# Fitting a nanobody to an HPr domain-containing protein

The target is an HPr domain-containing protein from Bacillaceae, possibly just one domain of it. Its site is mostly helical and mixes hydrophobic side chains with polar and charged ones.

Target sequence: MDNKLTFQLKVESQLRIDQVIKINQLSKSYDGKISLLTKNNSIINTANLPSLITYLLTVKNGHVLNINIEGPFPQLKQYDLEQICSSAVVRKSHPALQPAMKVKIQ

Starting nanobody: ELQLVESGGGLVQAGGSLTVSCAASGFTIRNSIMHWSRQAPGKERELVATILPNGRTFYADTVKGRFTISRDNAKNTLYLQMNSLKPEDTAMYYCARIEEGPEVKEYWGQGTQVTVSG

Co-folded model of the target and the binder:
Amino acid sequence: MDNKLTFQLKVESQLRIDQVIKINQLSKSYDGKISLLTKNNSIINTANLPSLITYLLTVKNGHVLNINIEGPFPQLKQYDLEQICSSAVVRKSHPALQPAMKVKIQ
Amino acid sequence: ELQLVESGGGLVQAGGSLTVSCAASGFTIRNSIMHWSRQAPGKERELVATILPNGRTFYADTVKGRFTISRDNAKNTLYLQMNSLKPEDTAMYYCARIEEGPEVKEYWGQGTQVTVSG
């Protein structure tokens, strides 16, 4: 079966940091490699969180991600990525905080 | 106990400047990926600026050249200096910490409102 998949994914707006974190976690749990191909022919390993954040900070609304997947069941990873980038779930009004974190007025 | 407390927001005229601060406790900001994000009414939250543990900084194109992220490690405080402000910069500004590990975790403050008139 195919161990490679290259595709483009258009995102409607700049990815939120929670989406970026989910992409990174997906990549770290995958028995394979998920990469972004930049316009200057650089390759960004999505398992490297600082590199992923840095790249995704600089892209504009409506940008197209060029994605390469190498490993088992790459179509399942494509589906997972599409879900992360298009997820529109209702978020609670305040960020979910660790139990020990408190709101302070300064 | 981990806390992130933003302050310094307010009303400012277009073209003006403002600095927002984030006091951190319960962890050392020098050892964390820290960022500022913002959310305008009716819009998705967007990443504005990031500072890495090694001190490297990165900015969204919409703020590059106008905003500066920095930190004071002795005060354990993160800053965002905003110059040449535009009405489009009006948003709630959030300080956040990204903790790397087997599970990446994100911690947020309550935010501080910046309103740019004019």
């Amino acid at each position: 079966m195919d161990n490679k998949l290259t595709f483009q994914l258009k995102v409607e707006s700049q990815l939120r940091i929670d989406q970026v974190i989910k992409i990174n976690q997906l990549s770290k749990s995958y028995d394979g490699k998920i990469s972004l191909l930049t316009k200057n022919n650089s390759i960004i390993n999505t398992a490297n969180l600082p590199s992923l954040i840095t790249y995704l900070l600089t892209v504009k609304n409506g940008h197209v991600l060029n994605i390469n997947i190498e490993g088992p069941f790459p179509q399942l990873k494509q589906y997972d990525l599409e879900q992360i980038c298009s997820s529109a779930v209702v978020r609670k009004s305040h960020p979910a905080l660790q139990p020990a974190m408190k709101v302070k007025i300064q | 106990e981990l806390q992130l407390v933003e302050s310094g927001g307010g009303l400012v005229q277009a073209g003006g400047s403002l600095t927002v601060s984030c006091a951190a406790s319960g962890f050392t900001i020098r050892n964390s990926i820290m960022h500022w994000s913002r959310q305008a009414p009716g819009k998705e939250r967007e990443l504005v600026a990031t500072i890495l543990p090694n001190g490297r900084t990165f900015y969204a194109d919409t703020v590059k050249g106008r905003f500066t992220i920095s930190r004071d490690n002795a005060k354990n405080t993160l800053y965002l200096q905003m110059n040449s402000l535009k009405p489009e910069d009006t948003a709630m500004y959030y300080c956040a910490r990204i903790e790397e590990g087997p599970e990446v975790k994100e911690y947020w403050g309550q935010g501080t409102q910046v309103t740019v008139s004019g």

All the complexes here are computer models, so every binding outcome is predicted, not measured. Numbering runs sequentially along each chain and follows no antibody scheme.

At the start, the nanobody's His35 and Ile98 rest against target Ile17, its Val104 and Glu106 against target Ile21, and its Ile33 against target Leu49 and Ile53. Framework Glu44 forms a salt bridge with target Arg16. Each candidate mutates the best nanobody so far, called the reference, and is compared with it.

## 1. Val104Trp

What's the likely effect of Val104Trp?

Likely a loss in binding, so valine stays. In CDR3, Val104 nestles against target Ile21, Gln25 and Leu49, with a backbone hydrogen bond to Gln25. The tryptophan version cannot be placed reliably, perhaps because an indole ring is too large for this space.

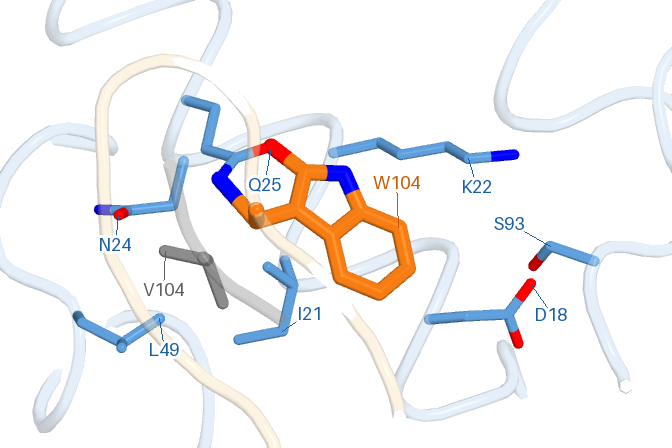
Val104Trp, with the old side chain gray, the new one orange, and target residues including Ile21, Gln25 and Leu49 blue. These views use one predicted model apiece and draw its polar contacts as dashes; the text follows the consensus of the predictions, so the two can differ.

## 2. Phe58Trp and Tyr107Asp

Should Phe58Trp and Tyr107Asp go into the affinity-maturation round?

No; they are predicted to undermine binding. In the reference, CDR2's Phe58 leans on target Thr54, while CDR3's Tyr107 has no lasting contact. The candidate finds no dependable binding position, and either the larger ring or the added charge could be responsible.

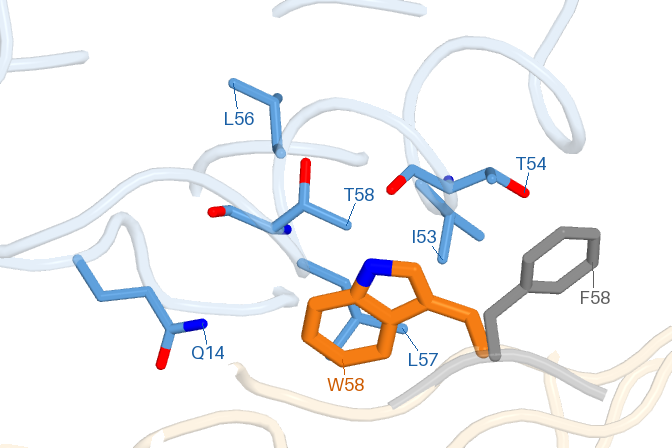
Phe58Trp, overlaid on the reference pose near target Ile53, Thr54 and Leu57.

## 3. Leu52Phe and Tyr59Asp

Do Leu52Phe and Tyr59Asp bring about stronger binding than that of the reference?

No, predicted binding weakens, and the pair is dropped. These CDR2 positions start with only glancing contacts, Leu52 with target Pro50 and Tyr59 with target Leu57. The mutated complex is too uncertain for contacts to explain the loss.

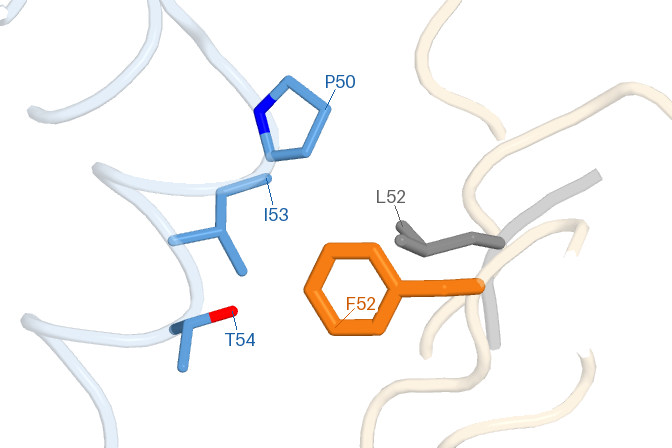
Leu52Phe beside target Pro50, Ile53 and Thr54.

## 4. Glu106Leu

What's the likely effect of Glu106Leu?

Likely a gain in binding, and this candidate becomes the reference. CDR3's Glu106 meets only target Ile21, whereas leucine also reaches Ile17 and Asp18. The nanobody shifts, bringing its framework Leu47 against target Ile17. A hydrophobic side chain plausibly suits these isoleucines better, and it removes a negative charge near the target's aspartate.

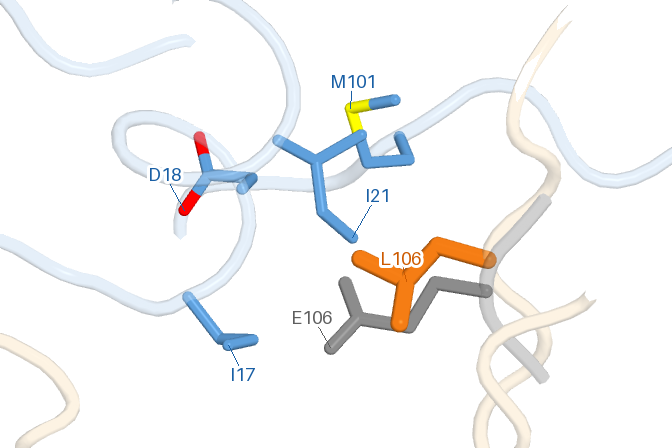
Glu106Leu beside target Ile17, Asp18 and Ile21.

## 5. Ile98Pro and Leu106His

Should Ile98Pro and Leu106His go into affinity maturation?

No; they are expected to undermine binding severely. Both original CDR3 residues lie against target Ile17, and without them no trustworthy arrangement emerges. Proline may distort the loop and histidine may be too polar, but their effects cannot be separated.

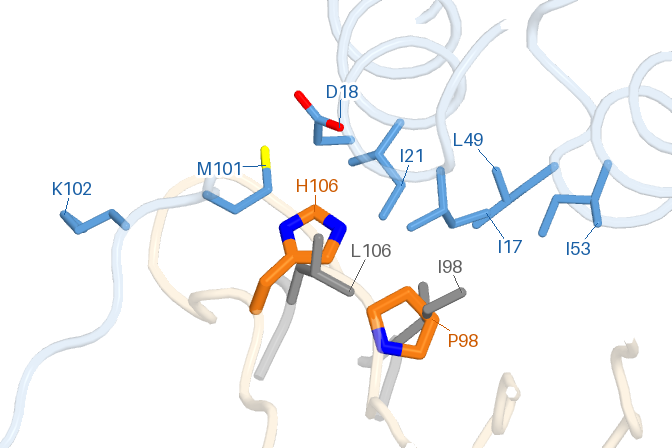
Ile98Pro and Leu106His, overlaid on the reference pose near target Ile17, Asp18 and Ile21.

## 6. Leu52Phe

Does Leu52Phe alone give stronger binding than the reference has?

No; modelled binding about matches the reference, which stays. Leu52 now rests on target Pro50, and phenylalanine extends that contact to Ile53 as the nanobody repositions, with no evident benefit. Its tolerance here suggests that Tyr59Asp is the liability in candidate 3, although the references differ.

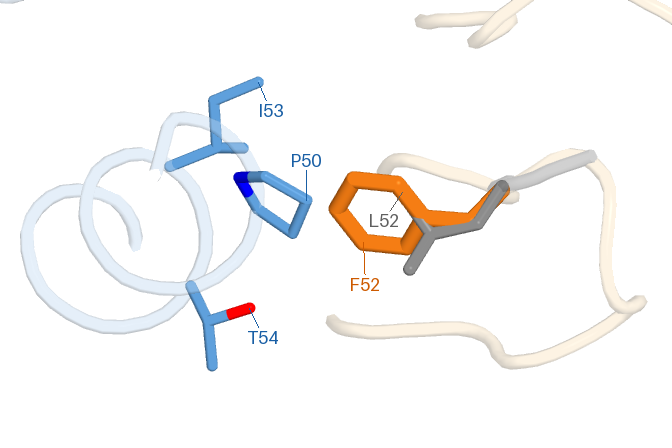
Leu52Phe with target Pro50, Ile53 and Thr54.

## 7. Gly101Glu and Val104Leu

What are Gly101Glu and Val104Leu likely to do?

They likely cause a large loss in binding, so neither is kept. In CDR3, Gly101 grazes target Lys28, and Val104 fits against target Ile21, Gln25 and Leu49. The candidate has no well-defined placement. The loop may need glycine's flexibility, valine's compact shape, or both.

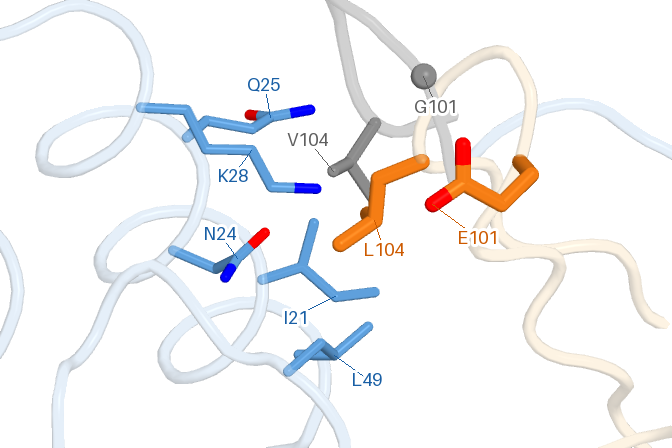
Gly101Glu and Val104Leu near target Ile21, Gln25, Lys28 and Leu49.

## 8. Tyr59Val and Leu106Val

Do Tyr59Val and Leu106Val belong in the affinity-maturation round?

They are optional; predicted binding seems unaffected, and the reference stands. Val59 skims target Leu57 and Thr58 just as tyrosine does. Val106 keeps target Ile21 but lets go of Ile17 and Asp18, and the nanobody's Val104 loses its packing against target Gln25. A smaller aliphatic residue appears acceptable at 106 despite its shorter reach.

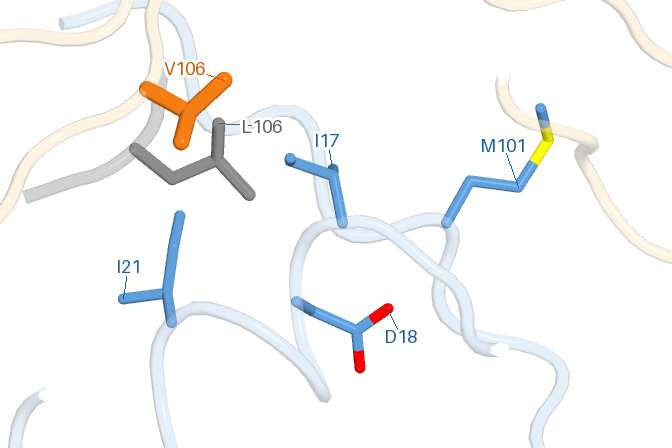
Leu106Val beside target Ile17, Asp18 and Ile21.

## 9. Ile98Arg and Leu106Asp

Do Ile98Arg and Leu106Asp strengthen binding beyond the reference?

No, computed binding weakens sharply, and both are discarded. Charges replace the hydrophobic CDR3 side chains covering target Ile17 and Ile21, and no credible complex results. Burying charge is costly, and Asp106 might also repel target Asp18, though neither mutation is tested alone.

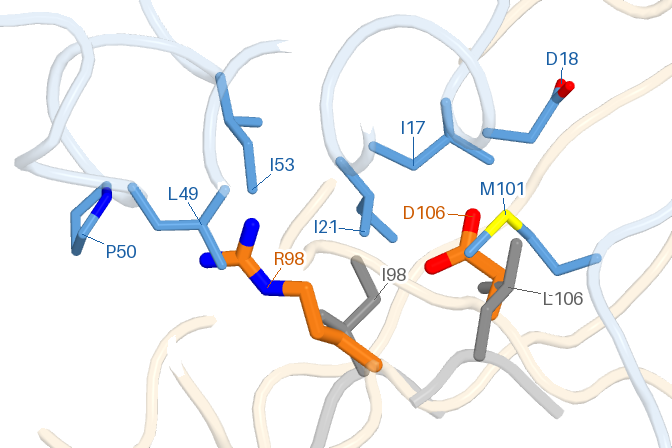
Ile98Arg and Leu106Asp, overlaid on the reference pose near target Ile17, Asp18, Ile21 and Leu49.

## 10. Leu52Phe and Phe58Val

What's the likely effect of Leu52Phe with Phe58Val?

Likely a large gain in binding, and both enter the reference. In CDR2, Phe52 adds target Ile53 to the existing Pro50 contact, while Val58 keeps target Thr54 and reaches Leu57. The nanobody's Arg56 also gains a hydrogen bond to target Thr54.

Because Leu52Phe alone changes little, Phe58Val makes the difference, at least alongside Phe52. The smaller side chain may let CDR2 settle more closely against the helix.

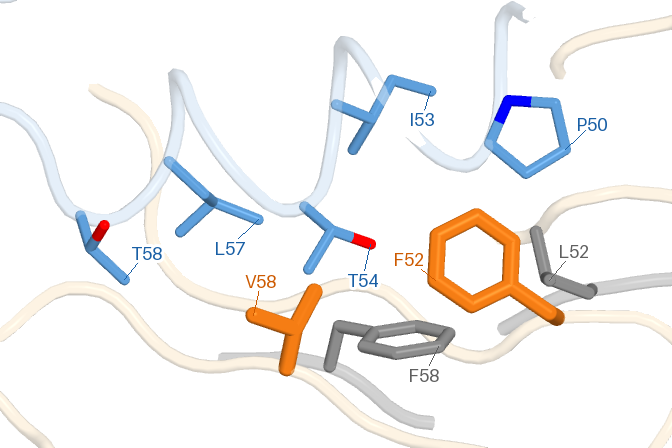
Leu52Phe and Phe58Val near target Pro50, Ile53, Thr54 and Leu57.

## 11. Ile33Thr and Pro102Asn

Should Ile33Thr and Pro102Asn go forward to affinity maturation?

No; in the model they undermine binding. CDR1's Ile33 presses against target Ile53, a contact that the smaller, polar threonine fails to hold. Neither proline nor asparagine at CDR3 position 102 engages the target consistently. The lost hydrophobic contact may outweigh a new salt bridge between nanobody Glu100 and target Lys28.

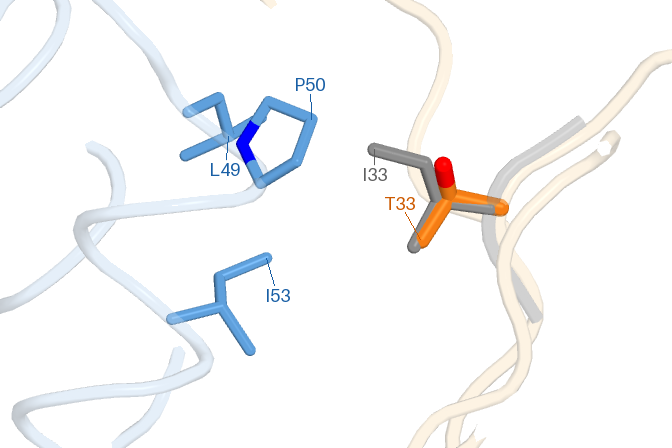
Ile33Thr beside target Leu49, Pro50 and Ile53.

## 12. Arg56Gln and Leu106Tyr

Do Arg56Gln and Leu106Tyr bring about stronger binding than that of the reference?

No, predicted binding weakens greatly, so the reference holds. Gln56 in CDR2 loses arginine's hydrogen bond to target Thr54, and Tyr106 retains target Ile17 and Ile21 but not Asp18. The nanobody moves, losing framework packing between its Leu47 and target Gln14, and between its Trp108 and target Ile17. The bulky tyrosine may be displacing it.

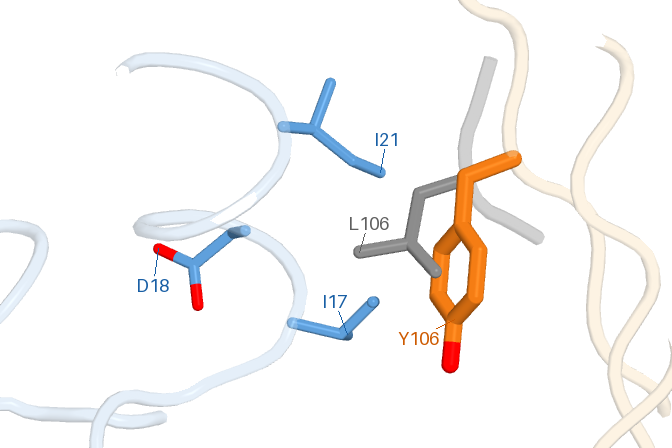
Leu106Tyr beside target Ile17, Asp18 and Ile21.

## 13. Ile33Leu and Arg56Gln

What's the likely effect of Ile33Leu with Arg56Gln?

Likely no real change, and neither is adopted. Leucine preserves CDR1's hydrophobic contact with target Ile53, while Gln56 again gives up the hydrogen bond to target Thr54. That bond therefore seems dispensable, which points to Leu106Tyr as the main problem in candidate 12.

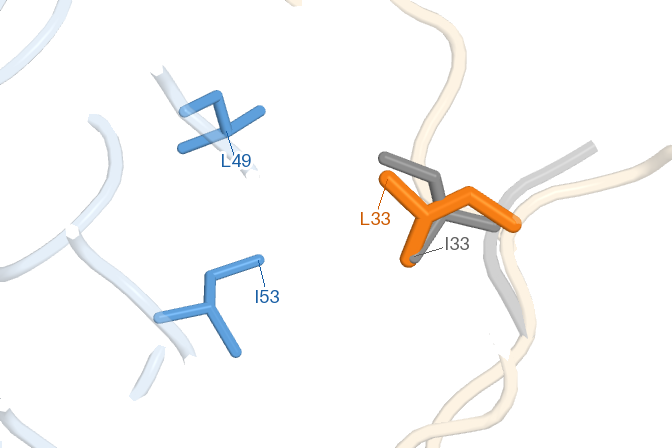
Ile33Leu near target Leu49 and Ile53, with the reference overlaid on the candidate's pose.

## 14. Val104Ile and Leu106Gln

Should affinity maturation take up Val104Ile and Leu106Gln?

No; they are predicted to undermine binding badly. Ile104 keeps target Ile21 but trades Leu49 and the backbone hydrogen bond to Gln25 for contact with Asn24. Gln106 stays on target Ile17 and Ile21 but loses Asp18.

The nanobody shifts, and its Leu47 parts from target Gln14 and Ile17. Its Glu44 gains packing with target Arg16 and its Glu100 a salt bridge with target Lys28, but these apparently cannot offset the disturbed hydrophobic fit.

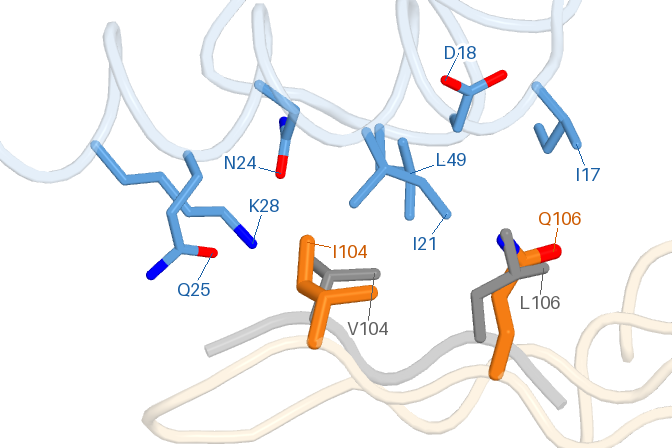
Val104Ile and Leu106Gln near target Ile17, Ile21, Asn24 and Gln25.

## 15. Glu100Asp and Tyr107Phe

Do Glu100Asp and Tyr107Phe yield stronger binding than the reference has?

Yes, stronger binding is predicted, and both CDR3 mutations join the reference. Asp100 keeps glutamate's contact with target Leu49 and adds a salt bridge to Lys28. Position 107 has no persistent contact before or after. The shorter acid may present its charge better, although an indirect contribution from Phe107 remains possible.

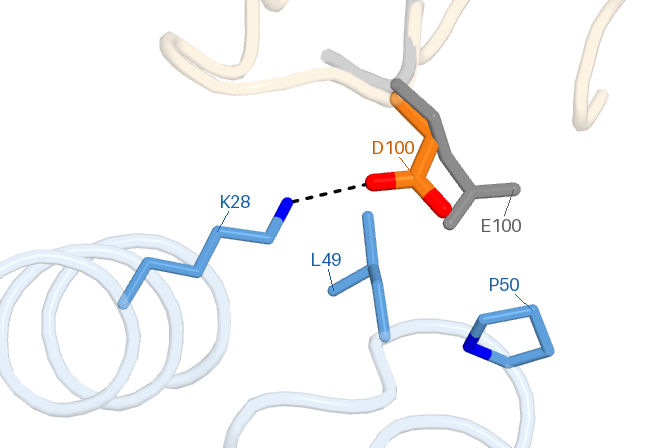
Glu100Asp beside target Lys28, Leu49 and Pro50.

## 16. Asp100Glu and Glu103Lys

What's the likely result of Asp100Glu with Glu103Lys?

Likely a loss in binding, leaving the reference unchanged. Glu100 touches target Leu49 and Pro50 but forfeits the salt bridge to Lys28. CDR3 position 103 only brushes target Gln25 with either side chain. This supports a preference for aspartate at 100, though the charge reversal at 103 may also matter.

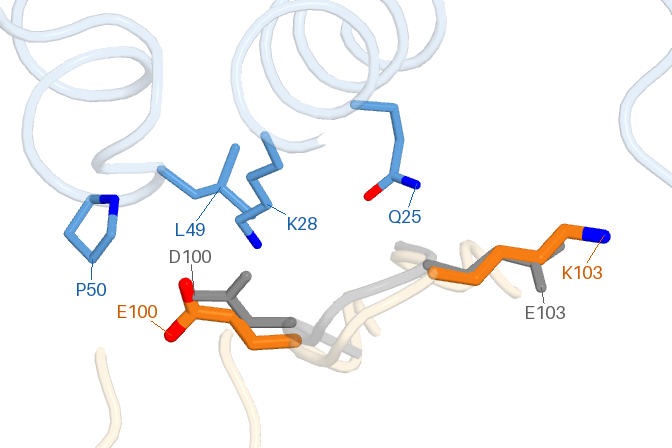
Asp100Glu and Glu103Lys near target Gln25, Lys28, Leu49 and Pro50.

## 17. Pro102Asn

Should Pro102Asn go into the affinity-maturation round?

It is optional; computed binding seems unaffected, and proline stays. Both residues make a backbone hydrogen bond from CDR3 to target Gln25, so the side chain appears to matter little. That also implicates Ile33Thr in the loss for candidate 11.

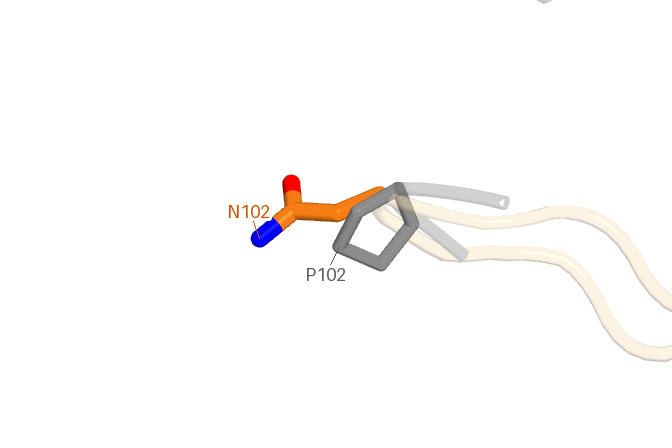
Pro102Asn, with no target residue near enough to be drawn.

## What does this target want from a binder?

The best design is candidate 15, which carries Leu52Phe, Phe58Val, Glu100Asp, Glu106Leu and Tyr107Phe. It is predicted to bind far better than the starting nanobody, and its interface is modelled with confidence.

Final nanobody: ELQLVESGGGLVQAGGSLTVSCAASGFTIRNSIMHWSRQAPGKERELVATIFPNGRTVYADTVKGRFTISRDNAKNTLYLQMNSLKPEDTAMYYCARIEDGPEVKLFWGQGTQVTVSG

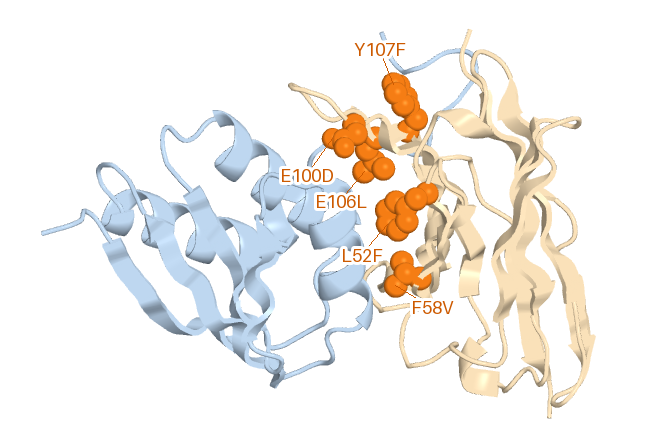
The whole final complex, with the target pale blue, the nanobody pale orange, and side chains that differ from the start as orange spheres.

The predictions favor modestly sized aliphatic side chains over target Ile17, Ile21 and Leu49, supplied by the nanobody's Ile98, Val104 and Leu106. Leucine improves on glutamate at 106, where valine also seems tolerable. The nanobody's His35, Leu47 and Trp108 help cover target Ile17.

Along the target helix from Pro50 to Leu57, the models prefer a nanobody with isoleucine or leucine at 33 and a compact Val58 paired with Phe52. Among polar contacts, they favor nanobody Asp100 opposite target Lys28, and they retain the salt bridge from nanobody Glu44 to target Arg16 and CDR3's backbone hydrogen bonds to target Gln25 and Lys28. The nanobody's Arg56 and Pro102 appear replaceable.

The predictions argue against enlarging Val104, putting polar, charged or aromatic residues at 106, placing proline or arginine at 98, and using threonine at 33. Most of these warnings come from paired mutations, so individual blame is tentative. Overall, the models favor preserving the close hydrophobic fit, since a new salt bridge does not rescue the candidates that disturb it.